# Fitting an antibody to a polyhydroxyalkanoic acid system protein

The starting design is an antibody Fv against a polyhydroxyalkanoic acid system family protein from Sphingomonadales.

Target: MEITVPHDLGRAEAKRQLEAGLPKLEQHIPGGGSLTSNFVSDDMLQLEINAMGQRIPVAIRIEDDRLDAEVSVPVFLKMMRGQIADFVKVSAEKMLQKP

Starting design: VH: EVKLVESGGGLVQPGGSLTLSCATSGFTFSDYYMYWVRQTPEKRLEWVAYINDDGSSAYYSDAVKGRFTISRDNAKNTLFLQMSRLKSEDTAVYYCARLSETFLDYWGQGTSVTVSS VL: DVVMTQTPLSLPVSLGDQASISCRSSQSDFLLRIGSILHWYLQKPGQSPKLLIYKVSNRASGVPDRFSGSGSGTDFTLKISRVEAEDLGVYFCSQLNIFYGFTFGGGTKLEIK

Co-folded model of the target and the binder:
Amino acid sequence: MEITVPHDLGRAEAKRQLEAGLPKLEQHIPGGGSLTSNFVSDDMLQLEINAMGQRIPVAIRIEDDRLDAEVSVPVFLKMMRGQIADFVKVSAEKMLQKP
Amino acid sequence: EVKLVESGGGLVQPGGSLTLSCATSGFTFSDYYMYWVRQTPEKRLEWVAYINDDGSSAYYSDAVKGRFTISRDNAKNTLFLQMSRLKSEDTAVYYCARLSETFLDYWGQGTSVTVSS
Amino acid sequence: DVVMTQTPLSLPVSLGDQASISCRSSQSDFLLRIGSILHWYLQKPGQSPKLLIYKVSNRASGVPDRFSGSGSGTDFTLKISRVEAEDLGVYFCSQLNIFYGFTFGGGTKLEIK
Repeated sequence: MEITVPHDLGRAEAKRQLEAGLPKLEQHIPGGGSLTSNFVSDDMLQLEINAMGQRIPVAIRIEDDRLDAEVSVPVFLKMMRGQIADFVKVSAEKMLQKP
Repeated sequence: EVKLVESGGGLVQPGGSLTLSCATSGFTFSDYYMYWVRQTPEKRLEWVAYINDDGSSAYYSDAVKGRFTISRDNAKNTLFLQMSRLKSEDTAVYYCARLSETFLDYWGQGTSVTVSS
Repeated sequence: DVVMTQTPLSLPVSLGDQASISCRSSQSDFLLRIGSILHWYLQKPGQSPKLLIYKVSNRASGVPDRFSGSGSGTDFTLKISRVEAEDLGVYFCSQLNIFYGFTFGGGTKLEIK
């Protein structure tokens, strides 16, 4: 499942805002779920969302004008795809939001 | 016909143990996540535990974590809830329920557990 | 923790009346609400709960069209256009969230006046 999040920050600033925002998002997830993150490179972020006992890998490529996310939704969560996609999209939008 | 039949409830002293069973029929049990949901004497519904289709992953509410164990035997189409260190707050009717998509579409008749001295 | 608040707790009606039951989620965080789906269950006297409405507005199999669900965000409503005796019982809203699983409302008892 593919999600695109537009931004006008450039790669470096987008990465910095994600680095600052992800720890806060991780703390925000209620018990019974989790989110972990790892920057694989300057332009590749790997997330793992744990929800309803399933691991949901998310690969995010950071571009100058957008994030390109690939969300791997397990078959058992196919009916929750919309909710998972919206969570990823809105979370990314909020972390990249300038004051 | 989908059937879920709980058994094994009863009267138990605080600190005691009890194992509930849910016999299933009328569907391919091994295709479904299964839940235990309890109804308190005040008639409130609370999820207790759920287990994935092959039994490899199990999840618990904070109220029971560390005390209860959910398990399944797919060869016998049976769901289990092993309860230990029971408290008065665990007094409830316990239902097994089948997860379909995002809702619990079939519930058993329930088995009553009373924790009292 | 998330609380689902149902109002009223008791709803006395005459047969043939309209009935309206409200369910409100305490989840104020918009981001966490996005991961939620709302359902309704009916528990008739002496029976276990049974699915009534799924995904806010979809009637379960065999549920008459006098039942309708609506709502979004934190506020949801179940309506019965003309109450029949078989509709009596306790109605529960339930929210499934991708992170914390099922949360149930406290119930609304539909009973004869």

All structures and binding outcomes here are computed, not measured. Numbering is sequential along each chain, and residues without a heavy-chain or light-chain label belong to the target.

The light-chain CDR-L1 loop lies against helical residues His28, Phe87 and Val90, while CDR-L3 reaches Pro30, Met52 and Met80. The heavy chain covers Met52 to Gln54, Phe76, Met79 and Met80. Each mutant is compared with the baseline, the best design so far.

## Heavy-chain Tyr33→Phe/Glu101→Gly

Problem: The CDR-H1 tyrosine hydrogen-bonds to Gln54 and touches Phe76; the CDR-H3 glutamate contacts Met79. Will the mutant bind less tightly?

Solution: Yes, far less tightly, by prediction. No reliable pose emerges, so contacts cannot explain why. The baseline stays.

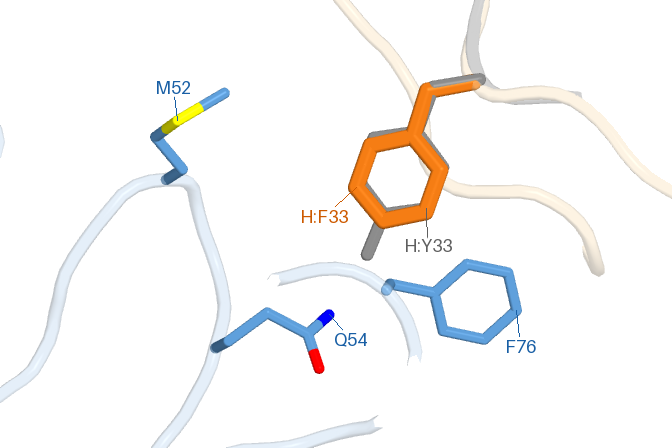
Heavy-chain Tyr33→Phe overlaid on the baseline pose near Met52, Gln54 and Phe76, with old side chain gray, new orange and target blue. Throughout, dashed lines are the polar contacts of just the one model drawn; the discussion ignores those that don't recur across predictions.

## Heavy-chain Leu99→Tyr and light-chain Ile98→Leu

Problem: The CDR-H3 leucine grazes Met52; the CDR-L3 isoleucine pairs backbones with Met52 and touches Met80. Do the replacements help or hurt?

Solution: They help predicted binding, and both carry forward. The tyrosine only brushes Met80. The new leucine keeps its predecessor's contacts and adds Ala51 and Ile84, perhaps because its branching fits this hydrophobic hollow better.

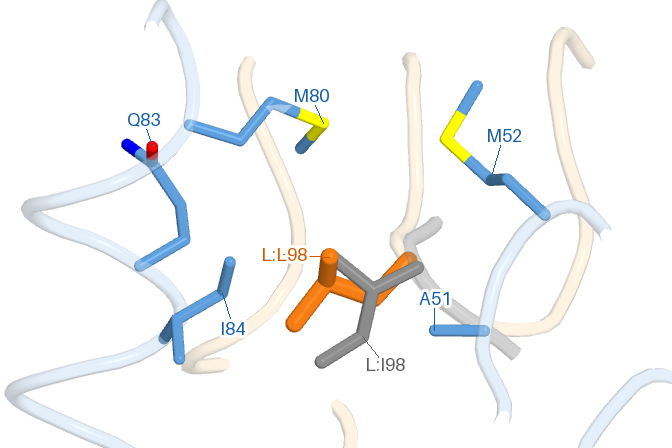
Light-chain Ile98→Leu among Ala51, Met52, Met80 and Ile84.

## Heavy-chain Thr102→Phe and light-chain Leu96→His

Problem: The CDR-H3 threonine touches Met79 and Met80; the CDR-L3 leucine, Met52 and Met80. Which way would binding move?

Solution: Sharply downward, the model predicts, so neither is kept. Unchanged contact partners leave this unexplained, though a bulky ring or polar histidine may suit the methionines poorly.

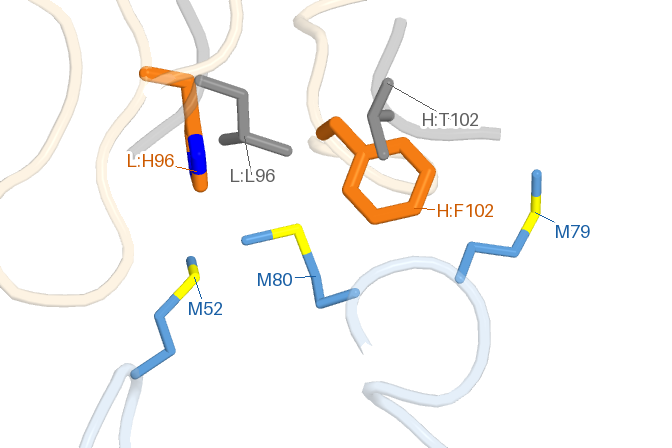
Heavy-chain Thr102→Phe and light-chain Leu96→His beside Met52, Met79 and Met80.

## Heavy-chain Thr102→Val and light-chain Gly35→Leu

Problem: The threonine rests on Met79 and Met80; the CDR-L1 glycine skims Met80 and Gln83. Does the mutant attach better?

Solution: Yes, far better in the model, and it becomes the baseline. Valine meets the same methionines with a methyl replacing a hydroxyl. Leucine reaches Ile84 and Phe87, although light-chain Leu98 releases Ile84. Both plausibly bury more nonpolar surface.

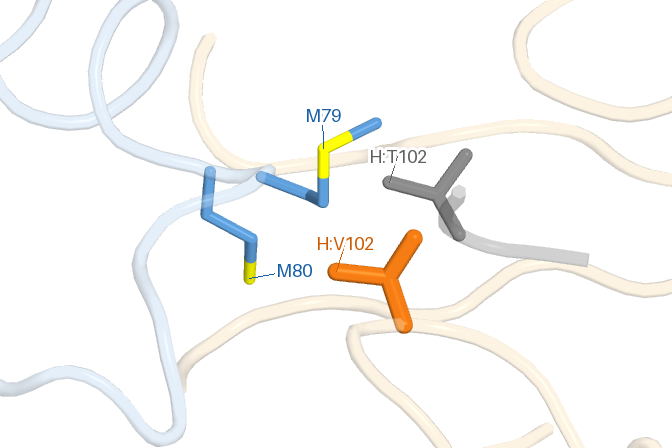
Heavy-chain Thr102→Val beside Met79 and Met80.

## Heavy-chain Glu101→Asp and light-chain Arg33→Ser

Problem: The glutamate touches Met79; the CDR-L1 arginine has no steady partner. Will binding weaken?

Solution: No, predicted binding is about equal, and the baseline stays. Aspartate hydrogen-bonds to the Lys78 and Met79 backbones, while serine remains unengaged. Heavy-chain Tyr99 loses contact with Phe76, possibly offsetting the new bonds.

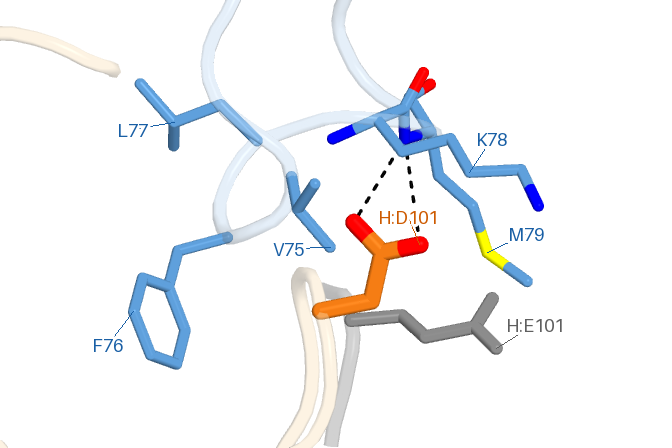
Heavy-chain Glu101→Asp along Val75 to Met79.

## Light-chain Phe30→Tyr/Leu31→His

Problem: Both CDR-L1 residues touch Val90, and the leucine also meets Phe87 and Ser91. Does this pair help or hurt?

Solution: Neither, by prediction, so it is dropped. Histidine adds His28, Lys94 and a hydrogen bond to Ser91, but tyrosine only grazes Val90. Gains and losses may cancel.

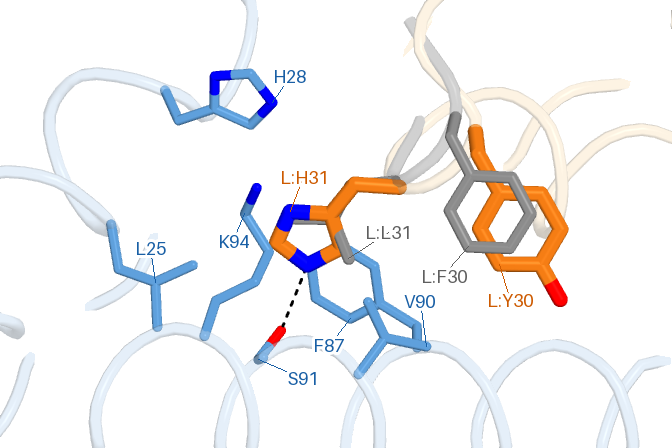
Light-chain Phe30→Tyr/Leu31→His near His28, Phe87, Val90, Ser91 and Lys94.

## Heavy-chain Tyr99→Leu and light-chain Leu35→Gly

Problem: The tyrosine now rests on Met52 and Phe76, the leucine on Ile84 and Phe87. Where would these reversions move binding?

Solution: Far downward, the model suggests, so the baseline stays. The new leucine finds no steady partner and glycine only skims the helix, probably leaving two hydrophobic patches poorly covered.

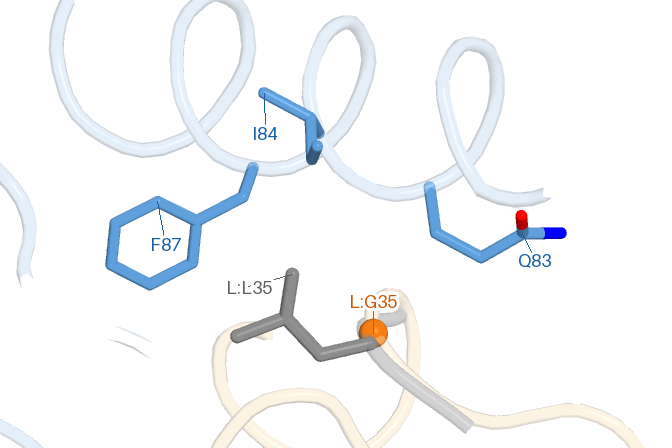
Light-chain Leu35→Gly beside Gln83, Ile84 and Phe87.

## Heavy-chain Tyr50→Arg and light-chain Leu31→Tyr

Problem: The CDR-H2 tyrosine touches Met52; the leucine meets Phe87, Val90 and Ser91. Is attachment improved?

Solution: No, modelled attachment is weaker, and both are dropped. Arginine adds a hydrogen bond to the Met52 backbone but may place charge against a nonpolar side chain. The new tyrosine gains Leu25, His28 and Lys94 while losing Val90.

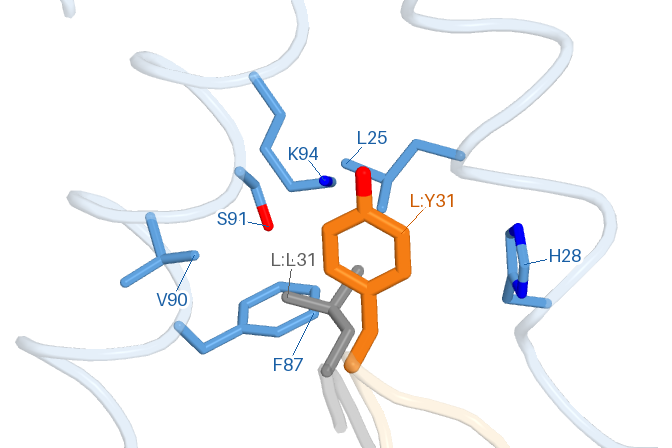
Light-chain Leu31→Tyr among Leu25, His28, Phe87, Val90 and Lys94.

## Heavy-chain Tyr33→Ile/Glu101→Asp

Problem: The tyrosine engages Gln54 and Phe76; the glutamate touches Met79. Will the target be held less tightly?

Solution: No, more tightly, by prediction, and both carry forward. Isoleucine keeps Phe76 without the Gln54 bond. Aspartate again bonds to the Lys78 and Met79 backbones, plausibly capping the start of that helix. Its earlier pairing was neutral, so it cannot take sole credit.

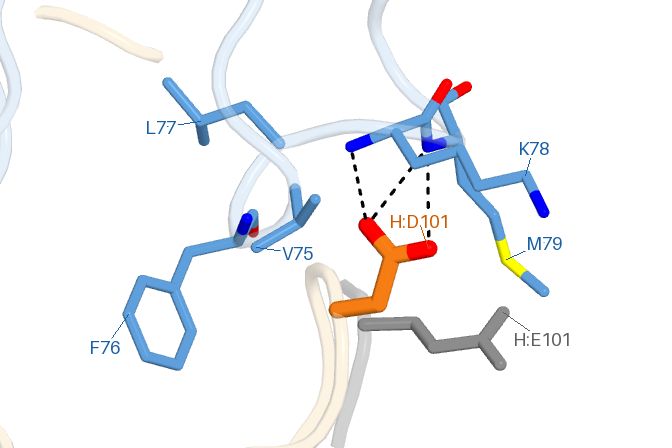
Heavy-chain Glu101→Asp near Phe76, Lys78 and Met79.

## Heavy-chain Asp101→Tyr and light-chain Asn97→Met

Problem: The aspartate bonds to the Lys78 and Met79 backbones; the CDR-L3 asparagine brushes Met52. Do the replacements help or hurt?

Solution: They hurt predicted binding greatly and are dropped. Tyrosine touches both residues without hydrogen-bonding, and methionine finds no steady partner. Heavy-chain Tyr99 also loses its bond to the Phe76 backbone, suggesting a disrupted polar anchor.

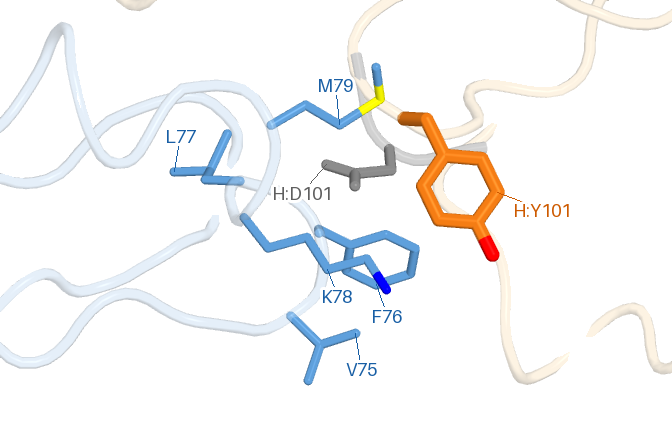
Heavy-chain Asp101→Tyr along Val75 to Met79.

## Heavy-chain Val102→Thr and light-chain Ile34→Phe

Problem: The valine touches Met79; the CDR-L1 isoleucine spans Gln83, Asp86, Phe87 and Val90. Which direction would binding take?

Solution: Downward, the model predicts, so the baseline stays. Threonine shifts to Met80, and phenylalanine trades packing on Gln83 for a hydrogen bond from its backbone. Added polarity by the methionines or bulk against the helix could be responsible.

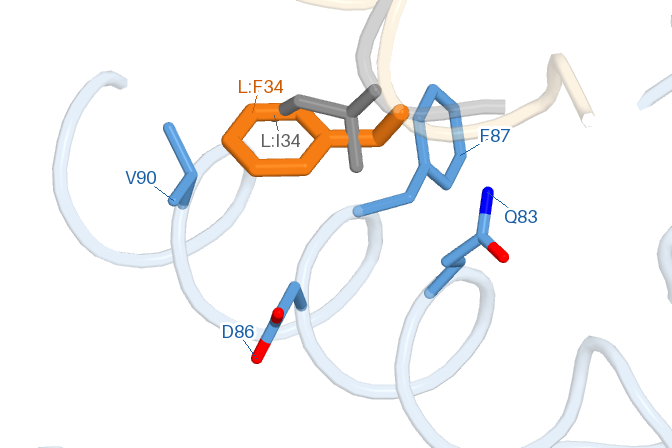
Light-chain Ile34→Phe against Gln83, Asp86, Phe87 and Val90.

## Heavy-chain Tyr99→Leu/Asp101→Val

Problem: The tyrosine touches Met52 and bonds to the Phe76 backbone; the aspartate bonds to Lys78 and Met79. Does the mutant attach better?

Solution: No, far less well in the model, and it is dropped. Leucine still touches Met52 and Phe76, and valine touches Met79, but neither side chain can hydrogen-bond. Packing alone seems insufficient here.

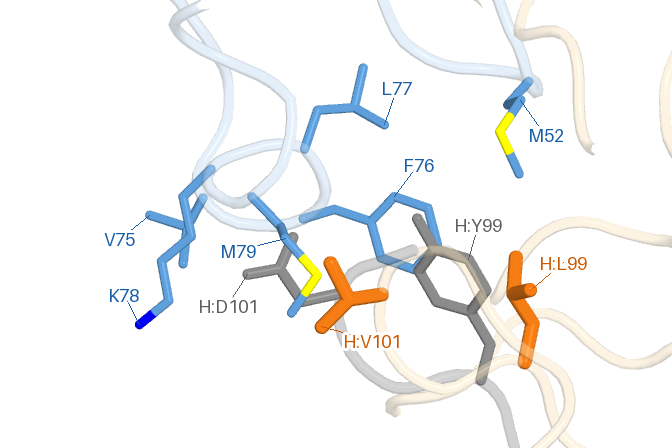
Heavy-chain Tyr99→Leu/Asp101→Val near Met52, Phe76, Lys78 and Met79.

## Heavy-chain Tyr59→Asn and light-chain Leu98→Pro

Problem: The CDR-H2 tyrosine covers Gly53; the leucine contacts Ala51, Met52, Ile56, Leu77 and Met80. Will binding loosen?

Solution: Yes, greatly, by prediction, so neither is kept. Asparagine only grazes Gly32. Proline pairs backbones with Met52 but misses Ile56 and Leu77, probably underfilling the hollow.

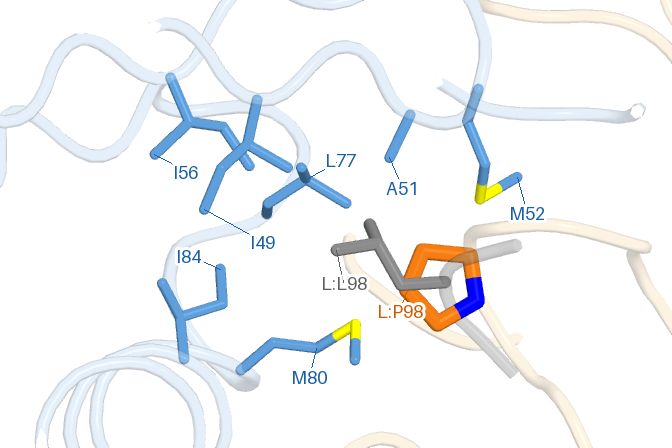
Light-chain Leu98→Pro among Ala51, Met52, Ile56, Leu77 and Met80.

## Heavy-chain Tyr99→Leu and light-chain Ser36→Asn

Problem: The tyrosine engages Met52 and Phe76; the CDR-L1 serine brushes Gln83. Does this combination help or hurt?

Solution: It hurts modelled binding greatly and is dropped. Leucine moves to Met79, asparagine has no steady partner, and heavy-chain Asp101 releases Lys78. The tyrosine may help position its whole loop.

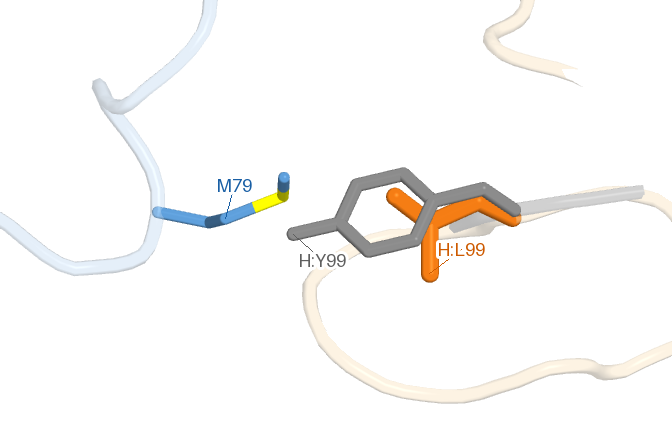
Heavy-chain Tyr99→Leu beside Met79, with the old binder overlaid on the new pose.

## Heavy-chain Asp53→Ile and light-chain Phe99→Ile

Problem: The CDR-H2 aspartate touches Phe76; the CDR-L3 phenylalanine contacts Ile29, Pro30, Gly33, Ile49, Ala51 and Phe87. Where would binding move?

Solution: Downward, by prediction, so the baseline stays. The heavy-chain isoleucine keeps Phe76, but the light-chain one retains only Ile29 and Pro30, apparently too short for this pocket.

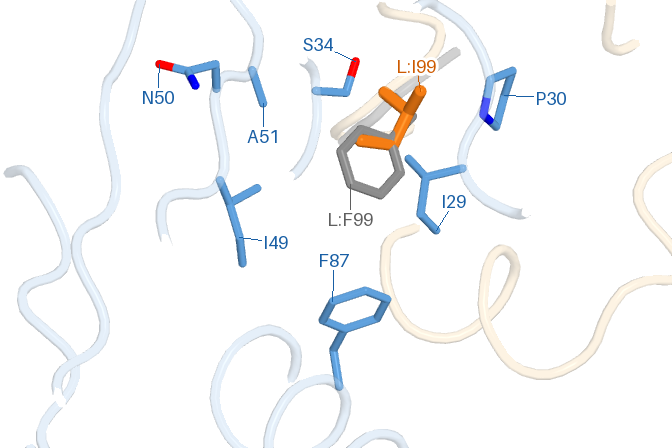
Light-chain Phe99→Ile among Ile29, Pro30, Ile49, Ala51 and Phe87.

## What this target wants

The best design carries heavy-chain Tyr33→Ile/Leu99→Tyr/Glu101→Asp/Thr102→Val and light-chain Gly35→Leu/Ile98→Leu. It has a confidently modelled interface and is predicted to bind far better than the start.

Final design: VH: EVKLVESGGGLVQPGGSLTLSCATSGFTFSDYIMYWVRQTPEKRLEWVAYINDDGSSAYYSDAVKGRFTISRDNAKNTLFLQMSRLKSEDTAVYYCARYSDVFLDYWGQGTSVTVSS VL: DVVMTQTPLSLPVSLGDQASISCRSSQSDFLLRILSILHWYLQKPGQSPKLLIYKVSNRASGVPDRFSGSGSGTDFTLKISRVEAEDLGVYFCSQLNLFYGFTFGGGTKLEIK

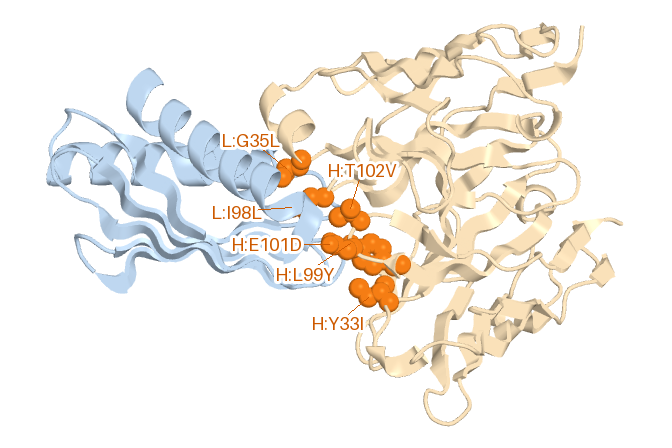
The final complex, with target pale blue, binder pale orange and changed side chains as orange spheres.

Replacements came in pairs, so individual preferences remain inferences. The predictions favor filling the target's hydrophobic surface with light-chain side chains: an aromatic at 99 reaching Ile49 and Phe87, leucine at 98 reaching Ile56 and Leu77, leucine at 35 on Ile84 and Phe87, and aliphatic residues at 34 and 96.

Around Phe76 to Met79, they favor heavy-chain Tyr99 and Asp101 for backbone hydrogen bonds, flanked by compact, nonpolar heavy-chain Ile33 and Val102. Heavy-chain Tyr50 and Tyr59 cover Met52 and Gly53.

They disfavor shrinking the pocket-filling residues, removing those CDR-H3 hydrogen bonds, and adding bulk or polarity against the methionine side chains. Extra contacts alone, as at light-chain 31, do not ensure better predicted binding.